The target is an RNA polymerase sigma-70 factor (ECF subfamily) from Algoriphagus boseongensis.

Target sequence: MDSMQQKDDQYYLEQTRKGDLQAFSVLVGKYEKMVFTLCLRMLKIREEAEEAAQDSFIKVYQHLSSFKGDSKFSTWLYKITYHECLGKLRKKKIHFELNEEITPEDENHIHWENGLEILVKEEREKAIRKAIESLSSNEAAVITLFYMDELSIKEISAITSLSESNIKVVLHRGRKNLTKTLLDLSEKKLVDIK

Starting minibinder, the first parent: MVDLELFEELSESVRRFLRTLSEDDQERFMEMRIVVEEFSERDPRSRRRFREVERLIEEAAKRPDPDTLEEILDLLFALLIEFMREELR

Structure prediction before any mutation:
Amino acid sequence: MDSMQQKDDQYYLEQTRKGDLQAFSVLVGKYEKMVFTLCLRMLKIREEAEEAAQDSFIKVYQHLSSFKGDSKFSTWLYKITYHECLGKLRKKKIHFELNEEITPEDENHIHWENGLEILVKEEREKAIRKAIESLSSNEAAVITLFYMDELSIKEISAITSLSESNIKVVLHRGRKNLTKTLLDLSEKKLVDIK
Amino acid sequence: MVDLELFEELSESVRRFLRTLSEDDQERFMEMRIVVEEFSERDPRSRRRFREVERLIEEAAKRPDPDTLEEILDLLFALLIEFMREELR
Repeated sequence: MDSMQQKDDQYYLEQTRKGDLQAFSVLVGKYEKMVFTLCLRMLKIREEAEEAAQDSFIKVYQHLSSFKGDSKFSTWLYKITYHECLGKLRKKKIHFELNEEITPEDENHIHWENGLEILVKEEREKAIRKAIESLSSNEAAVITLFYMDELSIKEISAITSLSESNIKVVLHRGRKNLTKTLLDLSEKKLVDIK
Repeated sequence: MVDLELFEELSESVRRFLRTLSEDDQERFMEMRIVVEEFSERDPRSRRRFREVERLIEEAAKRPDPDTLEEILDLLFALLIEFMREELR
């Protein structure tokens, strides 16, 4: 990792405060993948994650003068993103309660009998998506921040407002749940092949 | 019988360390390792990454302390996340 990139955040933040939109687009380019990933893991639906990621960068731009520099810009950005996703989850929960009927999605028109290699890859992708969906929003957020963005427990606490001990419990539970879901689906796969 | 085959594939230092753990902790390790190893068998590059992590686990198990299990689980899970990201790309 080039340590000059961390200095670059401060430079581009200052240029953005002076009205340089190209400087802001550099910051967006640097963080958009990480922000989108957090949103996708919390919201689980690509279109909602794209909207939340966009809304997060808009809020960052609008509130840049409020960023005092007490923390890394990335930590502040993740905090805004986490809360944006929570807001969308609250709206989704209200809407979901009105449509609580479980409709089995039997609209899967993919025939698994065709092509073993196609079934293996598509079933792996489905298993991964299902395992991620099985996580609570906080499990998804904490696992993403800790393992993908390599943040410390203390930094995650600042982002989520969860206590450090609670984060350790969430990590332990999230690892266990993700692993068991994947193991169960992997065992079904092995049985089907044999 | 699954536990015996898993122990046979592990280095002696890792087996020794695992025997000091509760059955729940042994199971947690075994379950995660099985999933990670299965993903690693998809191609030679993933297999090499898994072997690199196994060497780190072996080193951690040689001089265990109260945090050693969490370090090992973190290594395995980080690799699992890496494999999952590659699958969804």

Every structure and binding outcome here is predicted by computation, not measured.

## Variant 1

Problem: Binder Glu38 (helix 2) hydrogen-bonds to target Ser186, and Leu80 (helix 4) rests against target Leu182. Would p.Glu38Leu + p.Leu80Met hurt binding?

Solution: Yes, it is predicted to hurt. No reliable pose emerges. Leucine cannot keep the hydrogen bond and methionine is more flexible, but either substitution could be responsible.

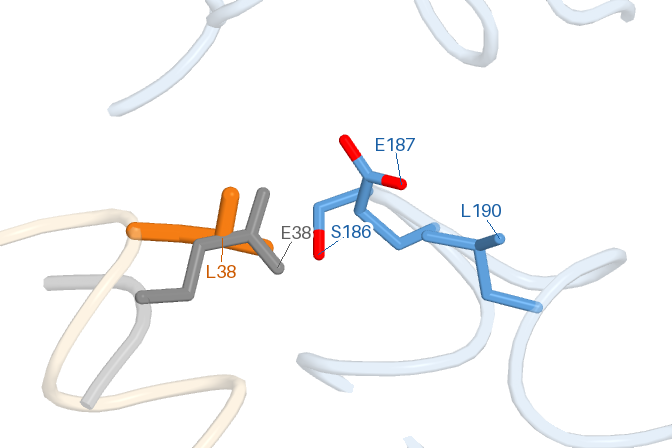
p.Glu38Leu with target Ser186, Glu187 and Leu190; close-ups show old side chains gray, new ones orange and target residues blue. These views use one predicted model apiece and draw its polar contacts as dashes; the text counts only contacts that most of the models share.

## Variant 2

Problem: Binder Glu31 (helix 2) contacts target Leu183, and Arg85 (helix 4) contacts target Met148. How would p.Glu31Val + p.Arg85Ala change engagement?

Solution: Predicted engagement weakens greatly, leaving the binder's placement uncertain. The shorter side chains may fail to reach their partners.

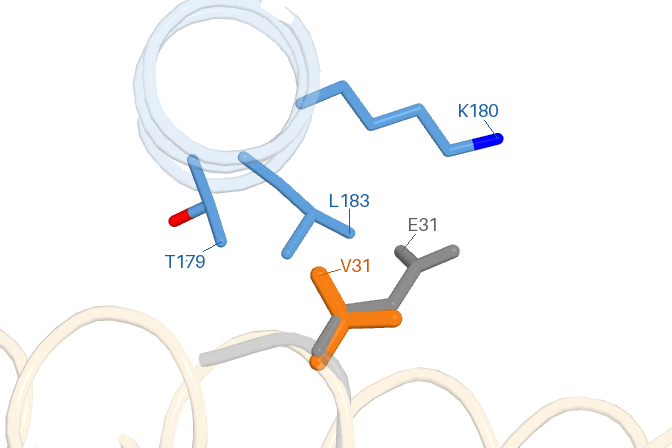
p.Glu31Val on the parent's pose, with target Thr179, Lys180 and Leu183.

## Variant 3

Problem: Binder Asp74 (helix 4) touches and hydrogen-bonds to target Tyr147 and forms a salt bridge with target Arg175. Which way does p.Asp74Arg move affinity?

Solution: Sharply downward in the prediction, with no dependable pose. Reversing the charge probably turns attraction to Arg175 into repulsion.

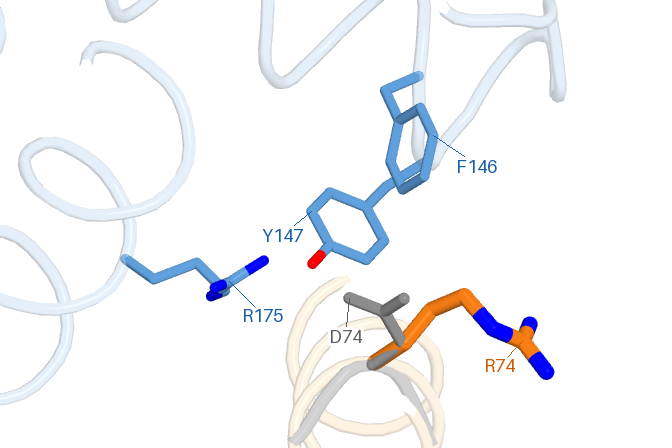
p.Asp74Arg on the parent's pose, with target Phe146, Tyr147 and Arg175.

## Variant 4

Problem: Binder Glu38 bonds to target Ser186, and Asp74 to target Tyr147 and Arg175. Does p.Glu38Ile + p.Asp74Glu tighten or loosen the modelled complex?

Solution: It loosens it greatly, and the pose is unresolved. Glutamate keeps the charge but may be too long for aspartate's bonds; isoleucine could also be responsible.

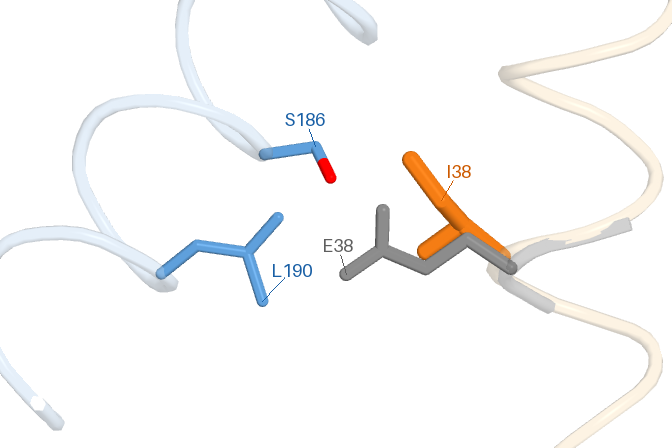
p.Glu38Ile on the parent's pose, with target Ser186 and Leu190.

## Variant 5

Problem: Binder Glu27 (helix 2) has no lasting target contact. Is p.Glu27Gln a gain-of-affinity substitution?

Solution: No, predicted affinity is essentially unchanged. Glutamine also finds no partner, so this charge seems dispensable.

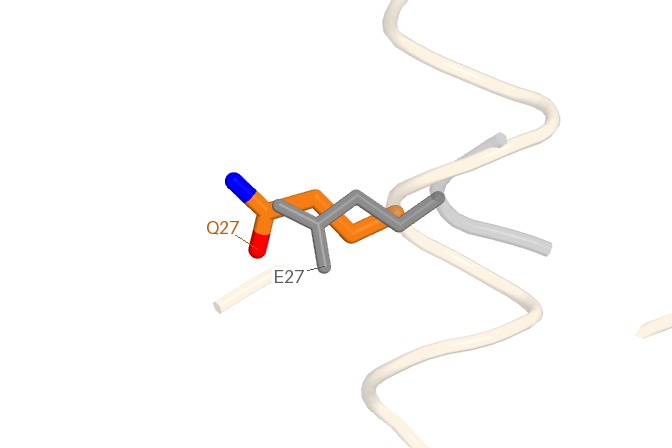
p.Glu27Gln, with no target residue close enough to draw.

## Variant 6

Problem: Binder Met32 (helix 2) lies against target Arg175 and Thr179, while Asp74 bonds to target Tyr147 and Arg175. Is p.Met32Thr + p.Asp74Leu an improvement or a regression?

Solution: A large predicted regression, without a trustworthy pose. Leucine can make neither of aspartate's bonds and threonine has less reach than methionine; their effects cannot be separated.

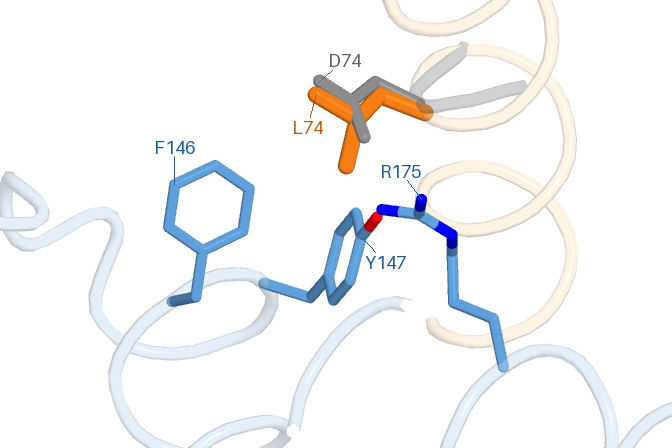
p.Asp74Leu on the parent's pose, with target Phe146, Tyr147 and Arg175.

## Variant 7

Problem: Binder Arg28 (helix 2) touches and hydrogen-bonds to target His172, and Glu38 bonds to target Ser186. Would p.Arg28Asn + p.Glu38Met hurt binding?

Solution: No, it should actually help greatly, and this becomes the parent. Asn28 only grazes target His172 and Lys176, while Met38 settles against Ser186. Binder Glu31 gains a salt bridge to target Lys180, and binder Ile34 leaves target Leu183. Removing a positive charge near Lys176 may help, but neither substitution is tested alone.

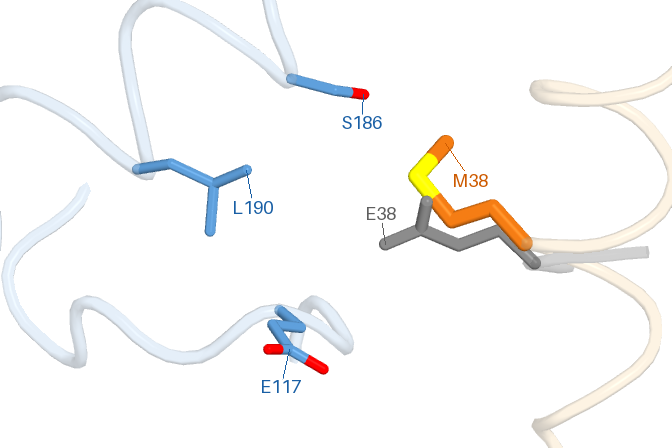
p.Glu38Met with target Glu117, Ser186 and Leu190.

## Variant 8

Problem: Binder Leu73 (helix 4) just brushes target His172 and Arg175. How would p.Leu73Tyr change engagement?

Solution: Predicted engagement stays level, so the parent stands. The ring lies against both residues, and binder Asp24 gains a salt bridge to target Lys176. Added contacts evidently need not pay off.

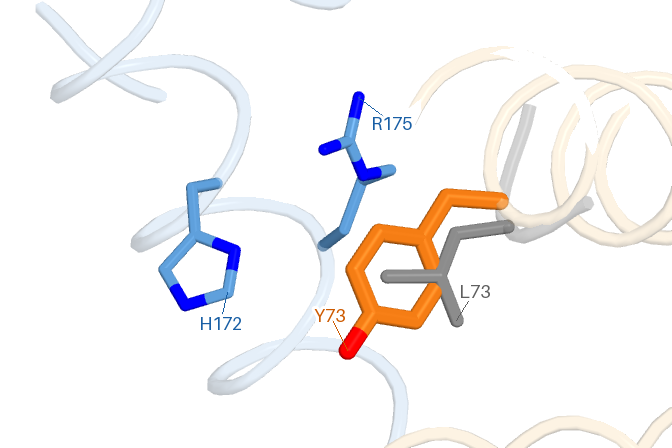
p.Leu73Tyr with target His172 and Arg175.

## Variant 9

Problem: Binder Ala78 (helix 4) sits against target Tyr147. Which way does p.Ala78Val move affinity?

Solution: Predicted affinity stays put. Valine meets the same ring, suggesting room for a little more bulk but no reward.

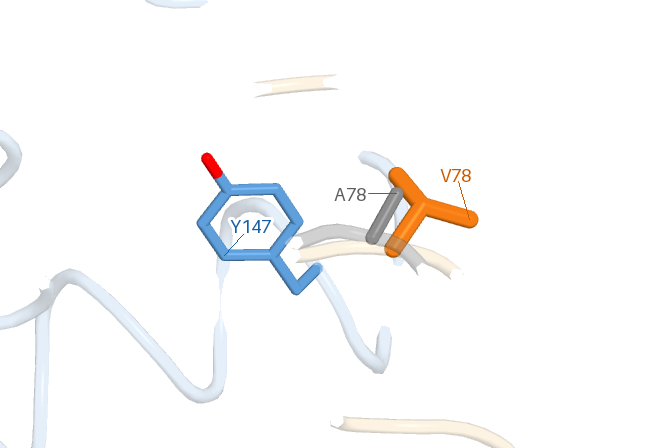
p.Ala78Val with target Tyr147.

## Variant 10

Problem: Binder Asp25 (helix 2) makes glancing contact with target His172. Does p.Asp25Arg tighten or loosen the modelled complex?

Solution: It loosens it greatly, and no convincing pose remains. So faint a contact cannot explain this; perhaps target Arg175 and Lys176 repel the new positive charge.

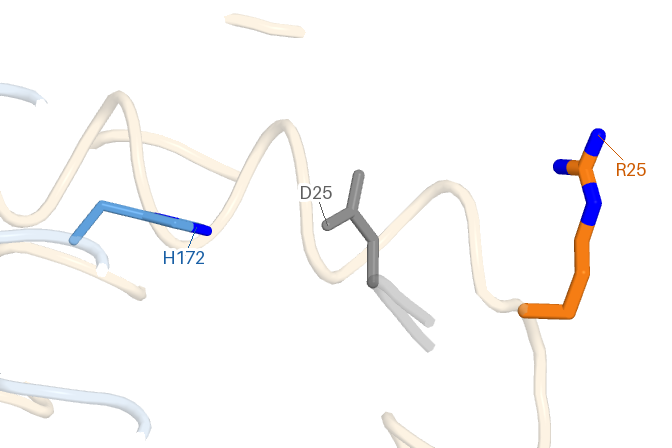
p.Asp25Arg on the parent's pose, with target His172.

## Variant 11

Problem: Binder Leu73 skims target His172 and Arg175. Binder Glu87 (helix 4) contacts target Arg124 and Ile128, with a salt bridge to Arg124 and a backbone hydrogen bond involving target Lys121. Does p.Leu73Ser + p.Glu87Ile gain affinity?

Solution: No, predicted affinity falls. Ser73 only grazes Arg175. Ile87 touches target Arg124, Glu125 and Ile128 but loses both polar links, a plausible cost, though serine may contribute.

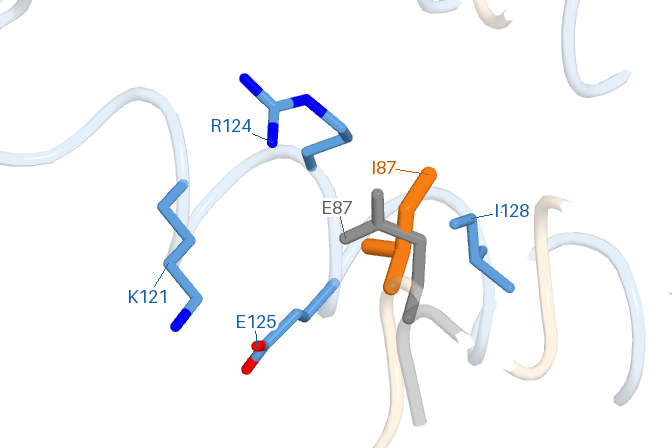
p.Glu87Ile with target Lys121, Arg124, Glu125 and Ile128.

## Variant 12

Problem: Binder Arg85 leans on target Met148. Is p.Arg85Tyr an improvement or a regression?

Solution: Neither; it is predicted to perform on par. Tyrosine keeps the contact, suggesting that reach matters more here than charge.

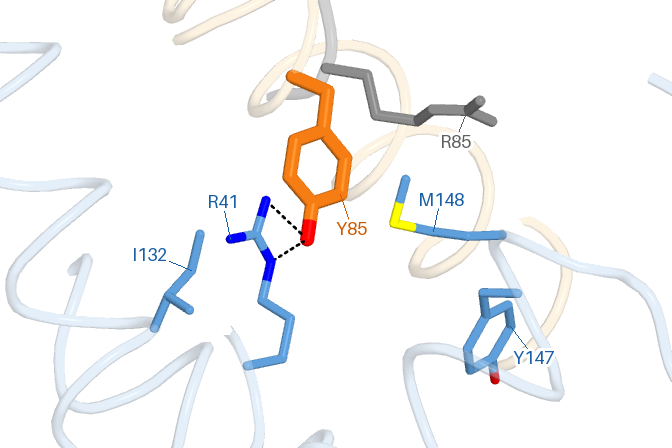
p.Arg85Tyr with target Arg41, Ile132, Tyr147 and Met148.

## Variant 13

Problem: Binder Glu41 (helix 2) has no stable target partner, and Leu80 meets target Leu182. Would p.Glu41Leu + p.Leu80Phe hurt binding?

Solution: Yes, it is predicted to hurt. Leu41 reaches target Leu116, and Phe80 contacts target Leu178 and Leu182. The pose shifts: binder Arg85 hydrogen-bonds to target Met148's backbone, while binder Met84 loses Leu178. The ring may crowd its neighbour, though Leu41's role is unknown.

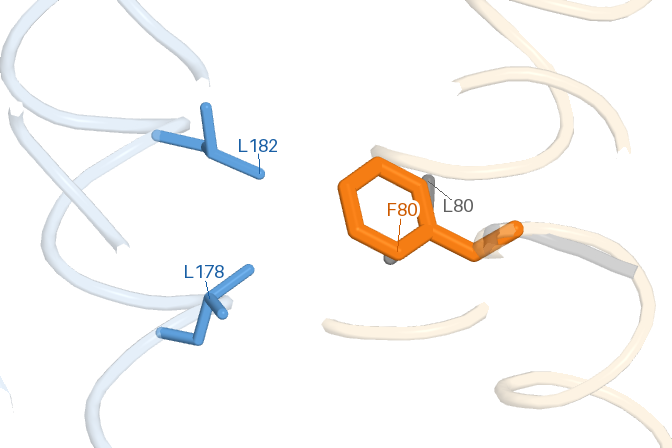
p.Leu80Phe with target Leu178 and Leu182, the parent laid onto the new pose.

## Variant 14

Problem: Binder Glu31 pairs with target Lys180 and touches Leu183, while binder Phe39 (helix 2) rests on target Ile128. How would p.Glu31Phe + p.Phe39Leu change engagement?

Solution: Predicted engagement weakens sharply. Phe31 retains Leu183 but cannot form the salt bridge. Leu39 loses Ile128 and scarcely reaches target Arg124. Either loss could matter.

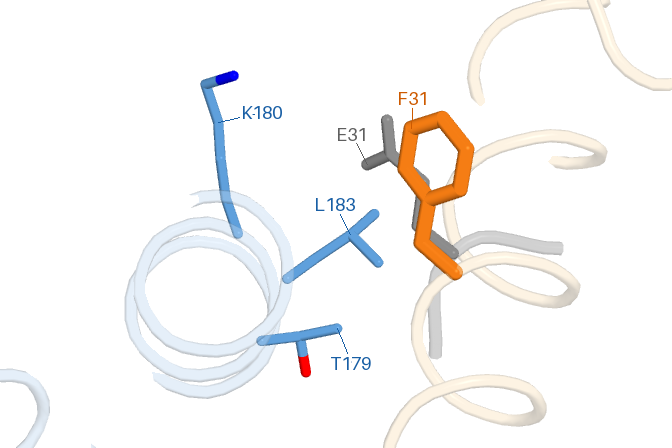
p.Glu31Phe with target Thr179, Lys180 and Leu183.

## Variant 15

Problem: Binder Met38 lies against target Ser186. Which way does p.Met38Asn move affinity?

Solution: Essentially nowhere, by prediction, so the parent stays. Asparagine holds no lasting contact, suggesting that methionine's packing is not what drives variant 7's gain.

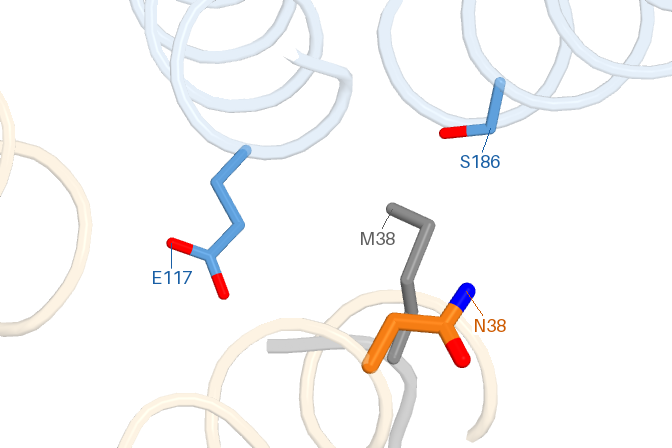
p.Met38Asn with target Glu117 and Ser186.

## Variant 16

Problem: Binder Arg42 (helix 2) has no persistent target contact. Does p.Arg42Leu tighten or loosen the modelled complex?

Solution: It tightens the complex and is carried forward. Leucine nestles against target Glu117 and Arg124, probably covering their nonpolar stems while removing a positive charge near Arg124.

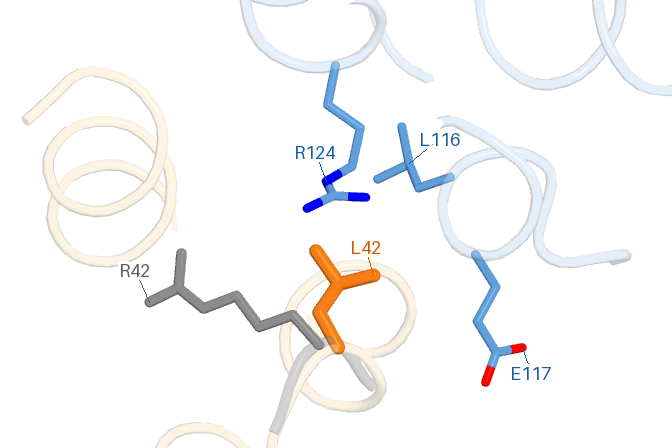
p.Arg42Leu with target Leu116, Glu117 and Arg124.

## What the predictions favor

The best design, p.Arg28Asn + p.Glu38Met + p.Arg42Leu, has a confidently modelled interface and far better predicted binding than the start.

Final sequence: MVDLELFEELSESVRRFLRTLSEDDQENFMEMRIVVEMFSELDPRSRRRFREVERLIEEAAKRPDPDTLEEILDLLFALLIEFMREELR

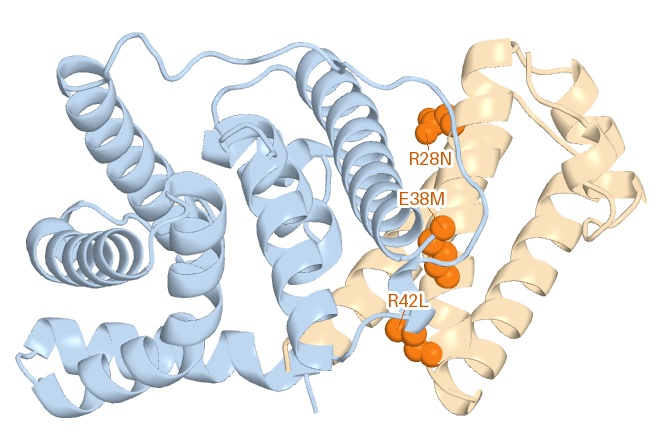
The final complex, target pale blue and binder pale orange, with substituted side chains as orange spheres.

The predictions favor a nonpolar core. On binder helix 4, Phe77, Ala78, Leu80, Ile81, Met84 and Leu88 cover target Ile128, Ile132, Ile143, Tyr147, Met148, Leu178 and Leu182. On helix 2, Val35 meets target Leu182 and Leu183, Phe39 meets Leu116 and Ile128, and Leu42 extends the packing. Much of this core is untested by substitution.

Around it, they favor acidic binder residues facing the target's basic ones: Glu70 and Asp74 at Arg175, Glu31 at Lys180, and Glu87 at Lys121 and Arg124. Binder position 28 does well with asparagine, alongside methionine or asparagine at 38. Positions 27, 73, 78 and 85 tolerate some change without gain.

The clearest thing to avoid is arginine at binder position 25 or 74. Replacing binder Glu31, Met32, Phe39, Leu80 or Glu87 also looks risky, though that evidence comes only from paired substitutions.